Student: What are the two sequences?

Tutor: The target is the small subunit of nitrite reductase (NADH) from Geodermatophilaceae, possibly just one domain of it: MSAPHLEAAAPTTPGTALGSPATDVAVPGTAPAPAARAHVVGRAEDVPAGEGRAFVAGGVQVAVFRLRDGSLHATQAACPHAGGPLADGQTDPDVLVCPLHLYGFRWSDGTSTGGVGRLTLYPVRETDGLLVVEV

The starting design is a 68-residue minibinder: QGFDYLRPFRYTLERIKRLAESLEELHRLVNRQKRLFRRIKGDPSFGYSREEADRMLRMADEFLEENQ

Computed backbone of the complex, before any changes:
């Protein structure tokens, strides 16, 4: 009863709560870029322990991994080295290994064990059995 | 001169063996890797020769035989 609903796809949202009397006014100048947005990409059970799966979050292809300790990680789906399919990569507690050329990337900061670029990491969480990725 | 893919692949297979919780999981993960190597065999745009992919596939097959 307490968790908000997050839904994939564009459901019809009937109304914004009556609204703010103020519209969002664009602020000219160097306003910060909009923050990443949360996207429901799938169900947590779609990603078995020790494996990864590919999803689309807001038009961005991402890979979500469940490590054997239960933690979740989300990354860009294509390896920054040469585009290998990261969702099929092997994992351990410290690294993701791209299956194409076997370079590793650290979960902690995305740095490569072999100097082949930096992996982009995205926040990910499980809410009411759903995966939510912020891109 | 050439990149030695066999050593890093041996480490990948040993990682699977250490962390898999069952023989079924071990086989599933190794076979997933084999499917990738079979798919890219014969397509040099992926950076592997056919011979390199075949060696990786043979190493995976030997590993599965050792872990039945």
């Amino acid at each position: 009863m307490s968790a908000p609903h997050l839904e994939a796809a564009a459901p019809t949202t009937p109304g914004t709560a009556l609204g703010s009397p103020a519209t969002d006014v664009a602020v000219p100048g160097t306003a910060p870029a909009p923050a990443a947005r949360a996207h429901v990409v799938g169900r947590a059970e779609d990603v078995p322990a020790g494996e990864g799966r590919a999803f689309v979050a807001g038009g961005v292809q991402v890979a979500v991994f469940r490590l054997r300790d239960g933690s979740l990680h989300a990354t860009q789906a294509a390896c920054p080295h040469a585009g290998g399919p990261l969702a099929d990569g092997q994992t351990d507690p410290d690294v993701l290994v791209c299956p194409l050329h076997l370079y590793g990337f650290r979960w902690s900061d995305g740095t490569s064990t072999g100097g082949v670029g930096r992996l982009t990491l995205y926040p990910v969480r499980e809410t009411d059995g759903l995966l939510v990725v912020e891109v | 001169q050439g990149f030695d893919y066999l050593r890093p692949f041996r480490y990948t297979l040993e990682r699977i063996k250490r962390l898999a919780e069952s023989l079924e999981e071990l086989h599933r993960l190794v076979n997933r890797q084999k499917r990738l190597f079979r798919r890219i065999k014969g397509d040099p745009s992926f950076g592997y020769s056919r011979e390199e992919a075949d060696r990786m596939l043979r190493m995976a097959d030997e590993f599965l035989e050792e872990n039945q």

Student: Where does it sit on the target?

Tutor: The binder's first helix lies against target Gln90, Thr91, Asp92 and Leu102. Its second helix runs from the charged target residues Arg68, Glu51 and Asp88 to a loop carrying Pro99, Leu100 and His101, which binder Phe46 and Tyr48 also reach. All structures and outcomes here are computed by prediction rather than measured in an assay.

Student: What happens with histidine in place of binder Phe3 and tyrosine in place of Gln33?

Tutor: The candidate ranks far worse, with no reliable pose. Phe3 only grazes target His101 and Tyr103, whereas Gln33, on the second helix, rests on target Pro99 and hydrogen-bonds to its backbone. A bulky ring may not fit there, but this pair cannot separate the two effects.

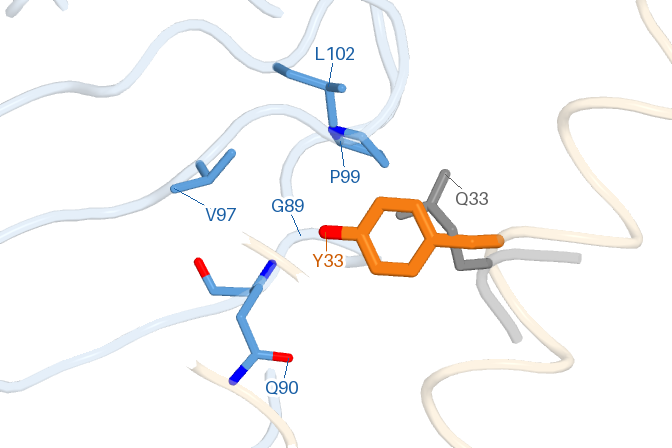
Tyrosine in place of Gln33 near target Gln90, Val97 and Pro99, with the old side chain gray, the new one orange and target residues blue. Throughout, dashed lines are the polar contacts of just the one model drawn; the description keeps to bonds found in a majority of the models.

Student: And glutamine in place of Leu29, on the second helix?

Tutor: Predicted binding is improved. Leucine lies against target Glu51, while glutamine hydrogen-bonds to target Gln90. An amide plausibly suits these polar surroundings better than a hydrocarbon. This candidate becomes the current lead.

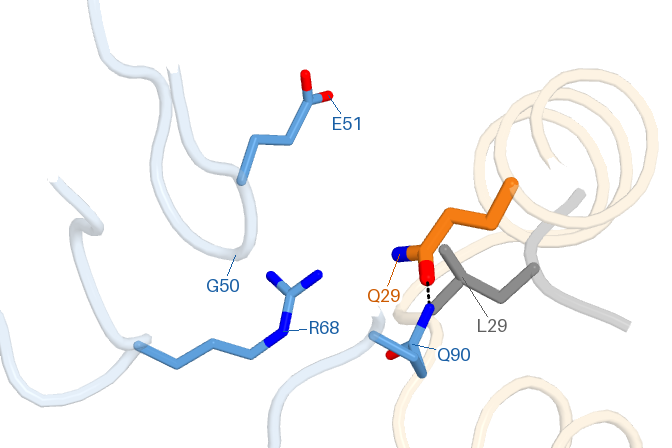
Glutamine in place of Leu29, with target Glu51, Arg68 and Gln90.

Student: What about tryptophan in place of Glu21, with histidine in place of Tyr48?

Tutor: The calculation strongly disfavors them. Both sit in binder loops. Glu21 forms a salt bridge with target Arg68, which the uncharged tryptophan hardly reaches. His48 keeps tyrosine's hydrogen bond to the target Leu100 backbone and its contact with His101, but stops packing against Leu100. Either loss could matter.

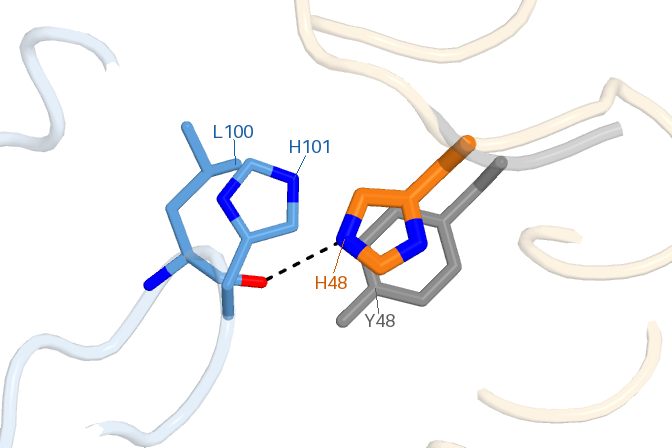
Histidine in place of Tyr48, beside target Leu100 and His101.

Student: Suppose we put tyrosine in place of Phe37.

Tutor: The predicted effect is strongly negative. From the second helix, Phe37 just brushes target Pro99 and Leu100. Tyrosine gains a hydrogen bond to the Pro99 backbone, but binder Gln33 loses both its bond and its packing there. The new hydroxyl may displace a more useful partner.

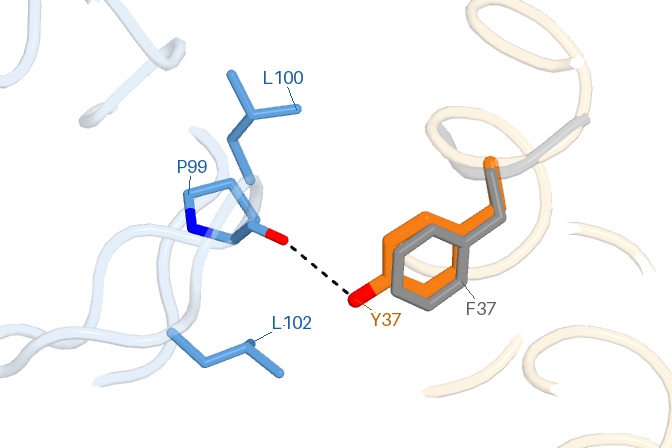
Tyrosine in place of Phe37, near target Pro99, Leu100 and Leu102.

Student: How about proline in place of Tyr5 and leucine in place of Phe9?

Tutor: This pair ranks better and becomes the current lead. Tyr5, in the opening loop, gives up target His101, and Phe9, on the first helix, gives up Leu102. Neither replacement holds a steady contact, but the pose shifts. Binder Pro8 now meets target Leu100, and Tyr11 lies against Gln90 and Leu102, while Arg15 leaves Asp92 and Ile16 loses its packing on Gln90. Removing the rings may let the helix settle better, though neither mutation can be credited alone.

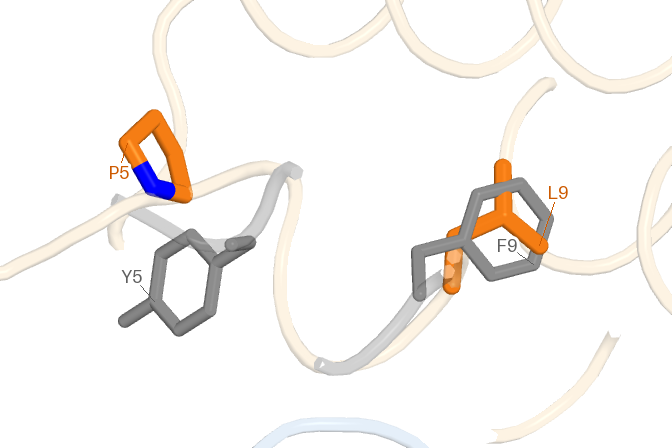
Proline in place of Tyr5 and leucine in place of Phe9, with the old binder laid onto the new pose.

Student: What does histidine in place of Phe3 do by itself?

Tutor: Predicted binding is greatly reduced. Neither residue steadily touches the target, so direct contacts don't explain it. The pose does shift: binder Pro8 and Tyr11 lose their new contacts, Leu9 meets target Leu102, and Arg15 regains its salt bridge with Asp92.

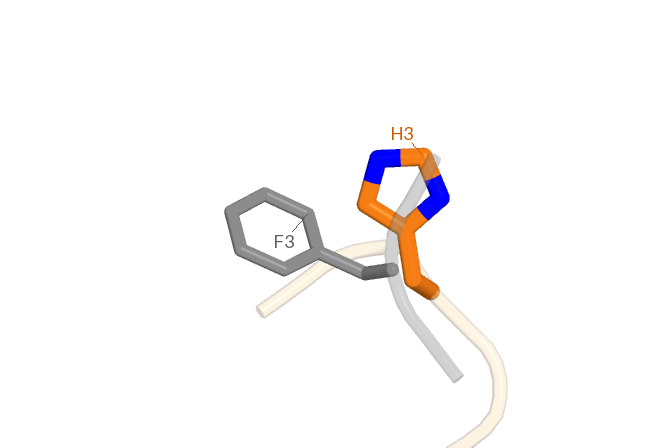
Histidine in place of Phe3, with the old binder laid onto the new pose.

Student: And tyrosine in place of Glu25, on the second helix?

Tutor: It ranks worse. Glu25 sits near the like charge of target Glu51 but pairs with Arg68. Tyrosine instead rests on target Gly50 and hydrogen-bonds to its backbone, and the pose shifts, costing the Pro8 and Tyr11 contacts. The salt bridge seems worth the nearby repulsion.

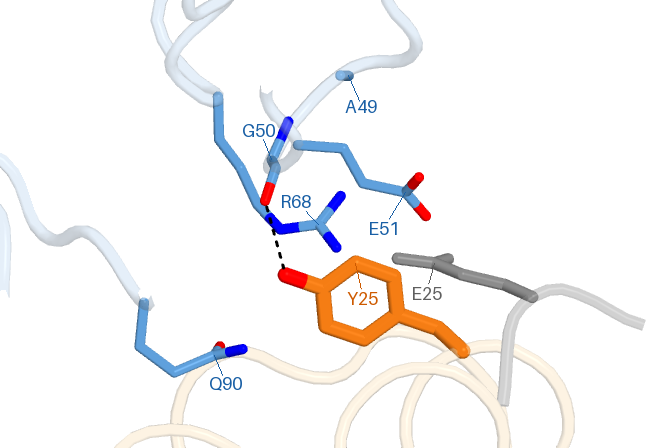
Tyrosine in place of Glu25, with target Gly50, Glu51 and Arg68.

Student: What if histidine in place of Phe3 comes with alanine in place of Thr12?

Tutor: The pair is strongly disfavored by the calculation. His3 still has no steady partner. On the first helix, Thr12 packs against target Gln90, while alanine bonds to it through its own backbone. Binder Pro8 and Tyr11 again lose their contacts. His3 alone does similar damage, so alanine need not be the cause.

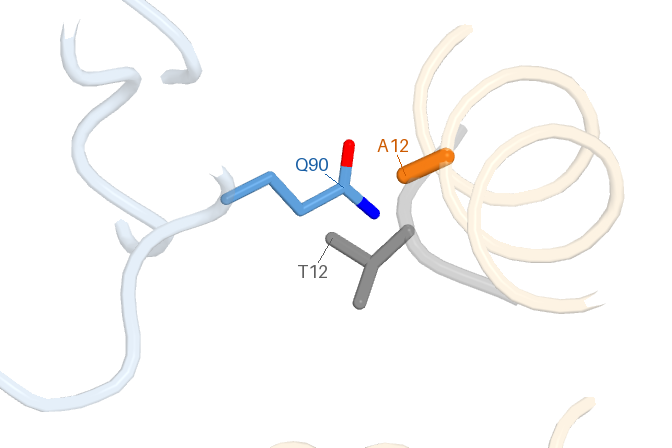
Alanine in place of Thr12, beside target Gln90.

Student: What about tyrosine in place of Gln33 on its own?

Tutor: Predicted binding is sharply reduced, and no dependable pose emerges. In the current lead, Gln33 hydrogen-bonds to the backbone of target Asp88. A slim, flexible amide can probably reach backbone atoms where a rigid ring has no room.

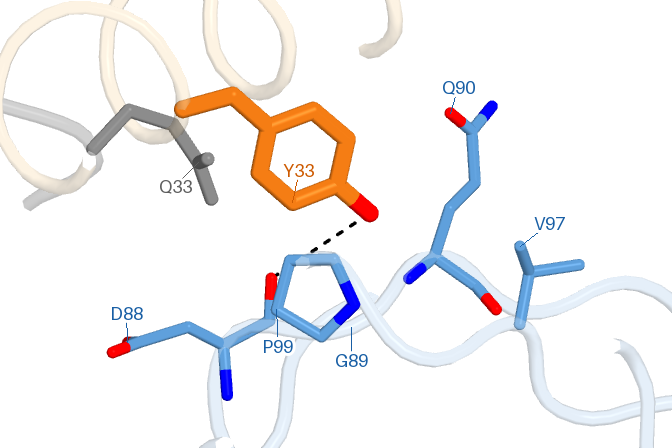
Tyrosine in place of Gln33, near target Asp88, Gln90 and Pro99.

Student: How do valine in place of Thr12 and tyrosine in place of Phe46 fare?

Tutor: Their predicted effect is negative. Valine keeps threonine's contact with target Gln90. Tyr46 still lies against target Leu100, as phenylalanine does, and adds a bond from its backbone to His101. Yet the pose shifts and binder Pro8 and Tyr11 lose their contacts, which may outweigh that gain. Which mutation drives this is unclear.

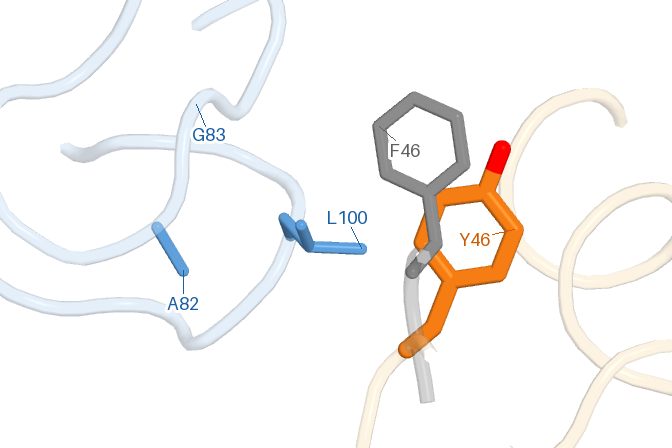
Tyrosine in place of Phe46, with target Ala82, Gly83 and Leu100.

Student: And alanine in place of Leu36, together with tyrosine in place of Phe46?

Tutor: That ranks far worse, and the binder has no trustworthy placement. Leu36, on the second helix, fits against target Pro85 and Pro99, and Phe46 against Leu100. Alanine probably leaves a gap in this hydrophobic patch. The previous candidate keeps a pose with Tyr46, which points toward Ala36 without isolating it.

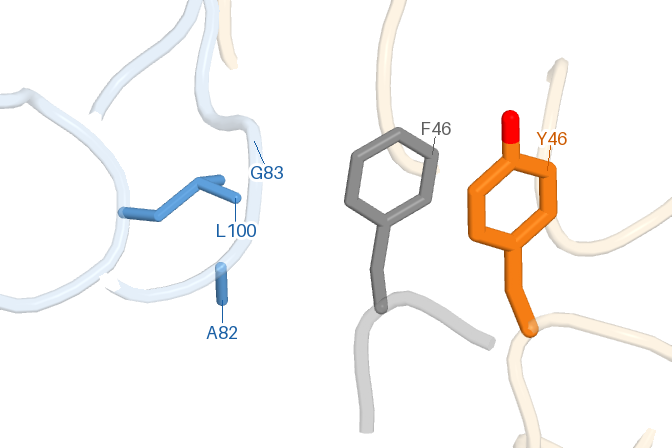
Tyrosine in place of Phe46 near target Ala82, Gly83 and Leu100, with the variant laid onto the earlier design's pose.

Student: What about histidine in place of Phe3 with arginine in place of Leu23?

Tutor: The calculation favors this candidate, and it becomes the current lead. Neither position steadily contacts the target before or after. Since His3 alone ranks far worse on the same parent, Arg23, on the second helix, makes the difference in this combination. It might act through the binder's own fold, but the contacts give no explanation.

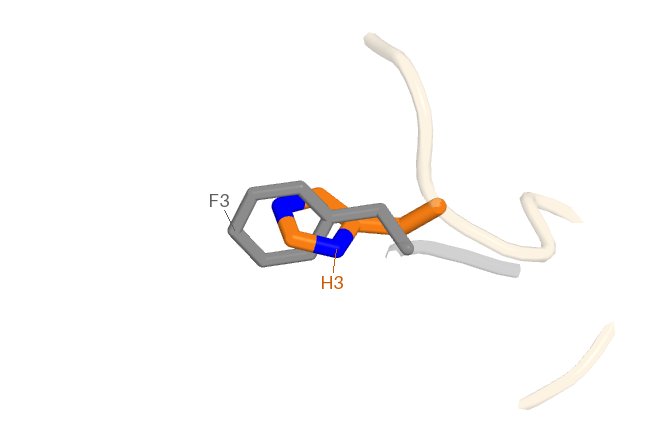
Histidine in place of Phe3, with no target residue close enough to be drawn.

Student: Then alanine in place of Thr12 and tyrosine in place of Phe37?

Tutor: Predicted binding is essentially unchanged, so the current lead stays. Alanine still packs against target Gln90, and the ring at 37 skims Pro99 instead of Leu100. Binder Tyr11 gains target Val97, while Arg15 loses a hydrogen bond to Gln90, and Leu36 and Ile40 leave Leu100. Tyr37 is costly earlier, so its effect apparently depends on the surrounding sequence.

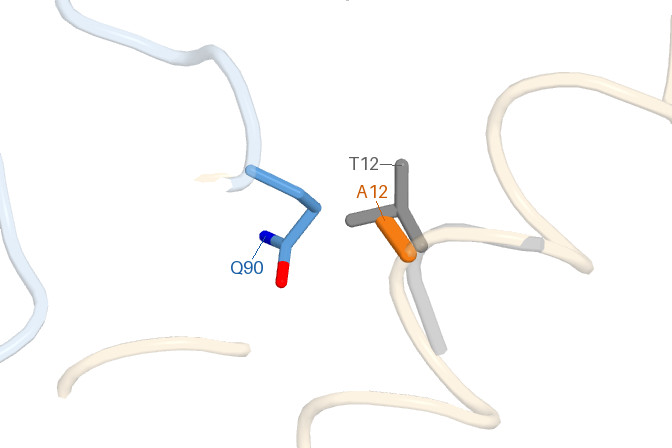
Alanine in place of Thr12, next to target Gln90.

Student: What comes of leucine in place of Ile16 with tyrosine in place of Gln33?

Tutor: The predicted effect is heavily negative, with no convincing pose. Ile16, on the first helix, scarcely touches target Gln90, while Gln33 bonds to the Asp88 backbone. Tyr33 is the likelier cause, given its history.

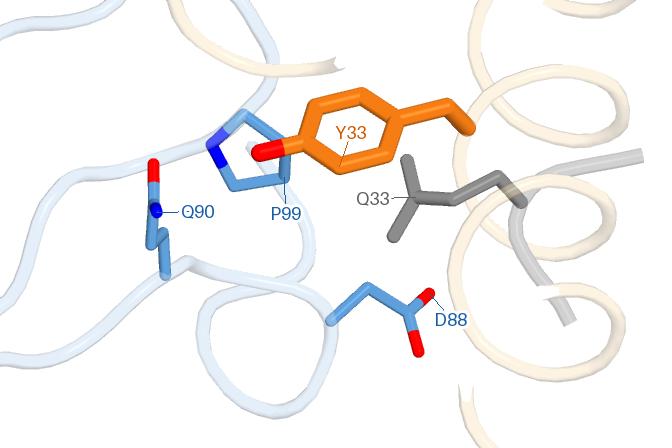
Tyrosine in place of Gln33, with target Asp88, Gln90 and Pro99.

Student: And tyrosine in place of Gln33 alone, on this lead?

Tutor: It also ranks far worse and leaves the pose undetermined. So Leu16 isn't needed for that drop: giving up the amide that bonds to target Asp88 for a ring is enough.

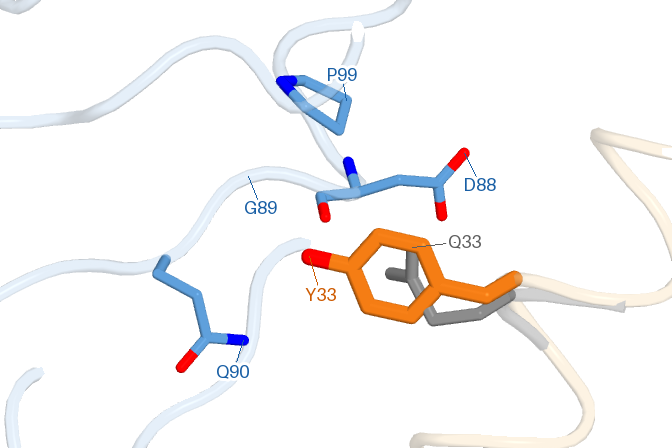
Tyrosine in place of Gln33 near target Asp88, Gln90 and Pro99, with the variant laid onto the earlier design's pose.

Student: How about histidine in place of Arg7 and tyrosine in place of Gln29?

Tutor: Predicted binding is much reduced. Arg7, on the first helix, lies against target Leu102, and the shorter histidine keeps no steady contact. Gln29 by now rests on target Glu51, whereas tyrosine rests on Gln90. The pose shifts, and the Pro8 and Tyr11 contacts go. Lost reach at 7 or added bulk at 29 could be responsible.

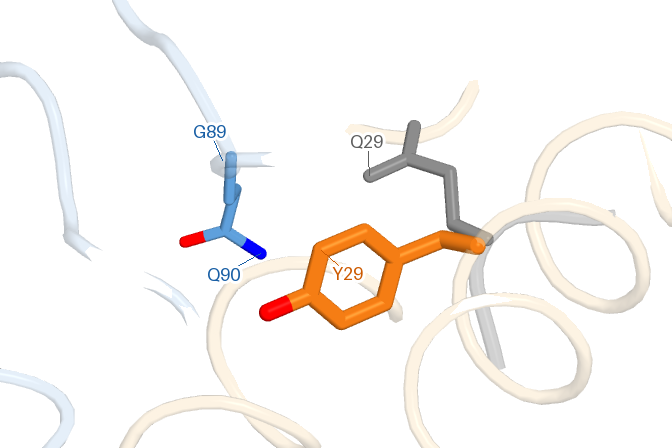
Tyrosine in place of Gln29 beside target Gly89 and Gln90, with the old binder laid onto the new pose.

Student: What about phenylalanine in place of Tyr48?

Tutor: It is strongly disfavored by the calculation. Phenylalanine packs against target Leu100 and His101 but lacks the hydroxyl for tyrosine's bond to the Leu100 backbone. The pose shifts, and binder Arg7, Pro8 and Tyr11 lose contacts. That bond appears to help position the whole binder.

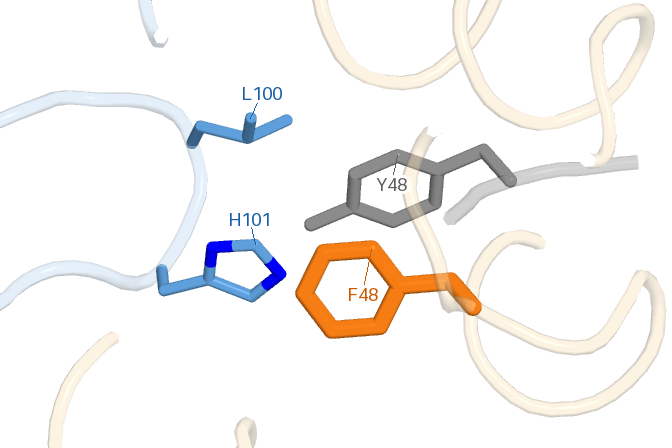
Phenylalanine in place of Tyr48, beside target Leu100 and His101.

Student: And glutamate in place of Leu36?

Tutor: The candidate ranks far worse. Leucine covers target Pro85, Pro99 and Leu100. Glutamate keeps Leu100 and hydrogen-bonds to His101, but abandons the prolines. The pose shifts, taking binder Arg7 and Tyr11 off Leu102, and Pro8 off Leu100. A charge is probably ill suited to this greasy patch.

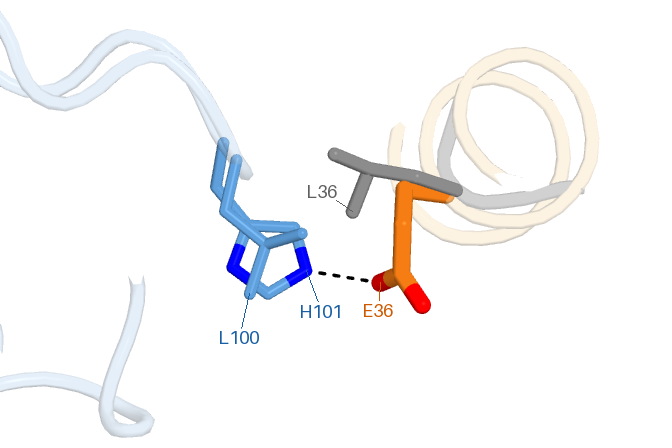
Glutamate in place of Leu36 near target Leu100 and His101, with the old binder laid onto the new pose.

Student: Which design is best overall?

Tutor: The current lead, carrying His3, Pro5, Leu9, Arg23 and Gln29. It ranks far better than the start, and its predicted interface is confident: QGHDPLRPLRYTLERIKRLAESREELHRQVNRQKRLFRRIKGDPSFGYSREEADRMLRMADEFLEENQ

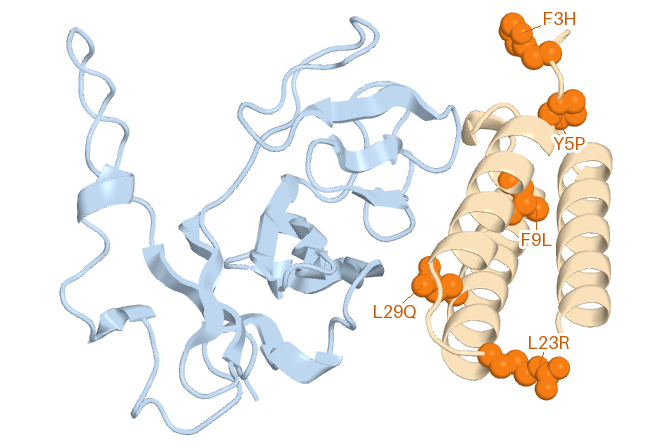
The whole final complex, with the target pale blue, the binder pale orange and side chains that differ from the start as orange spheres.

Student: What does this target want from a binder?

Tutor: The predictions favor hydrophobic cover for target Pro85, Pro99 and Leu100, supplied by binder Leu36, Ile40 and Phe46. Beside that patch, they favor side chains that bond to the target's backbone: Gln33 to Asp88, and Tyr48 to Leu100.

On the first helix, they favor Arg7, Pro8 and Tyr11 lying against target Leu102, with Pro8 also reaching Leu100, and Tyr11, Thr12 and Arg15 meeting Gln90. That arrangement arrives with smaller residues at 5 and 9, and losing it repeatedly accompanies a worse ranking, even when Arg15 regains target Asp92.

At the polar edge, the favored design has glutamine at 29 and complementary charges: binder Glu21 and Glu25 for target Arg68, Arg28 for Glu51, and Arg32 for Asp88.

The calculations argue against tyrosine at 25 or 33, glutamate and probably alanine at 36, and removing the hydroxyl at 48. His3 is favored only alongside Arg23. A new hydrogen bond is not enough when it costs the packing that appears to hold the binder in place.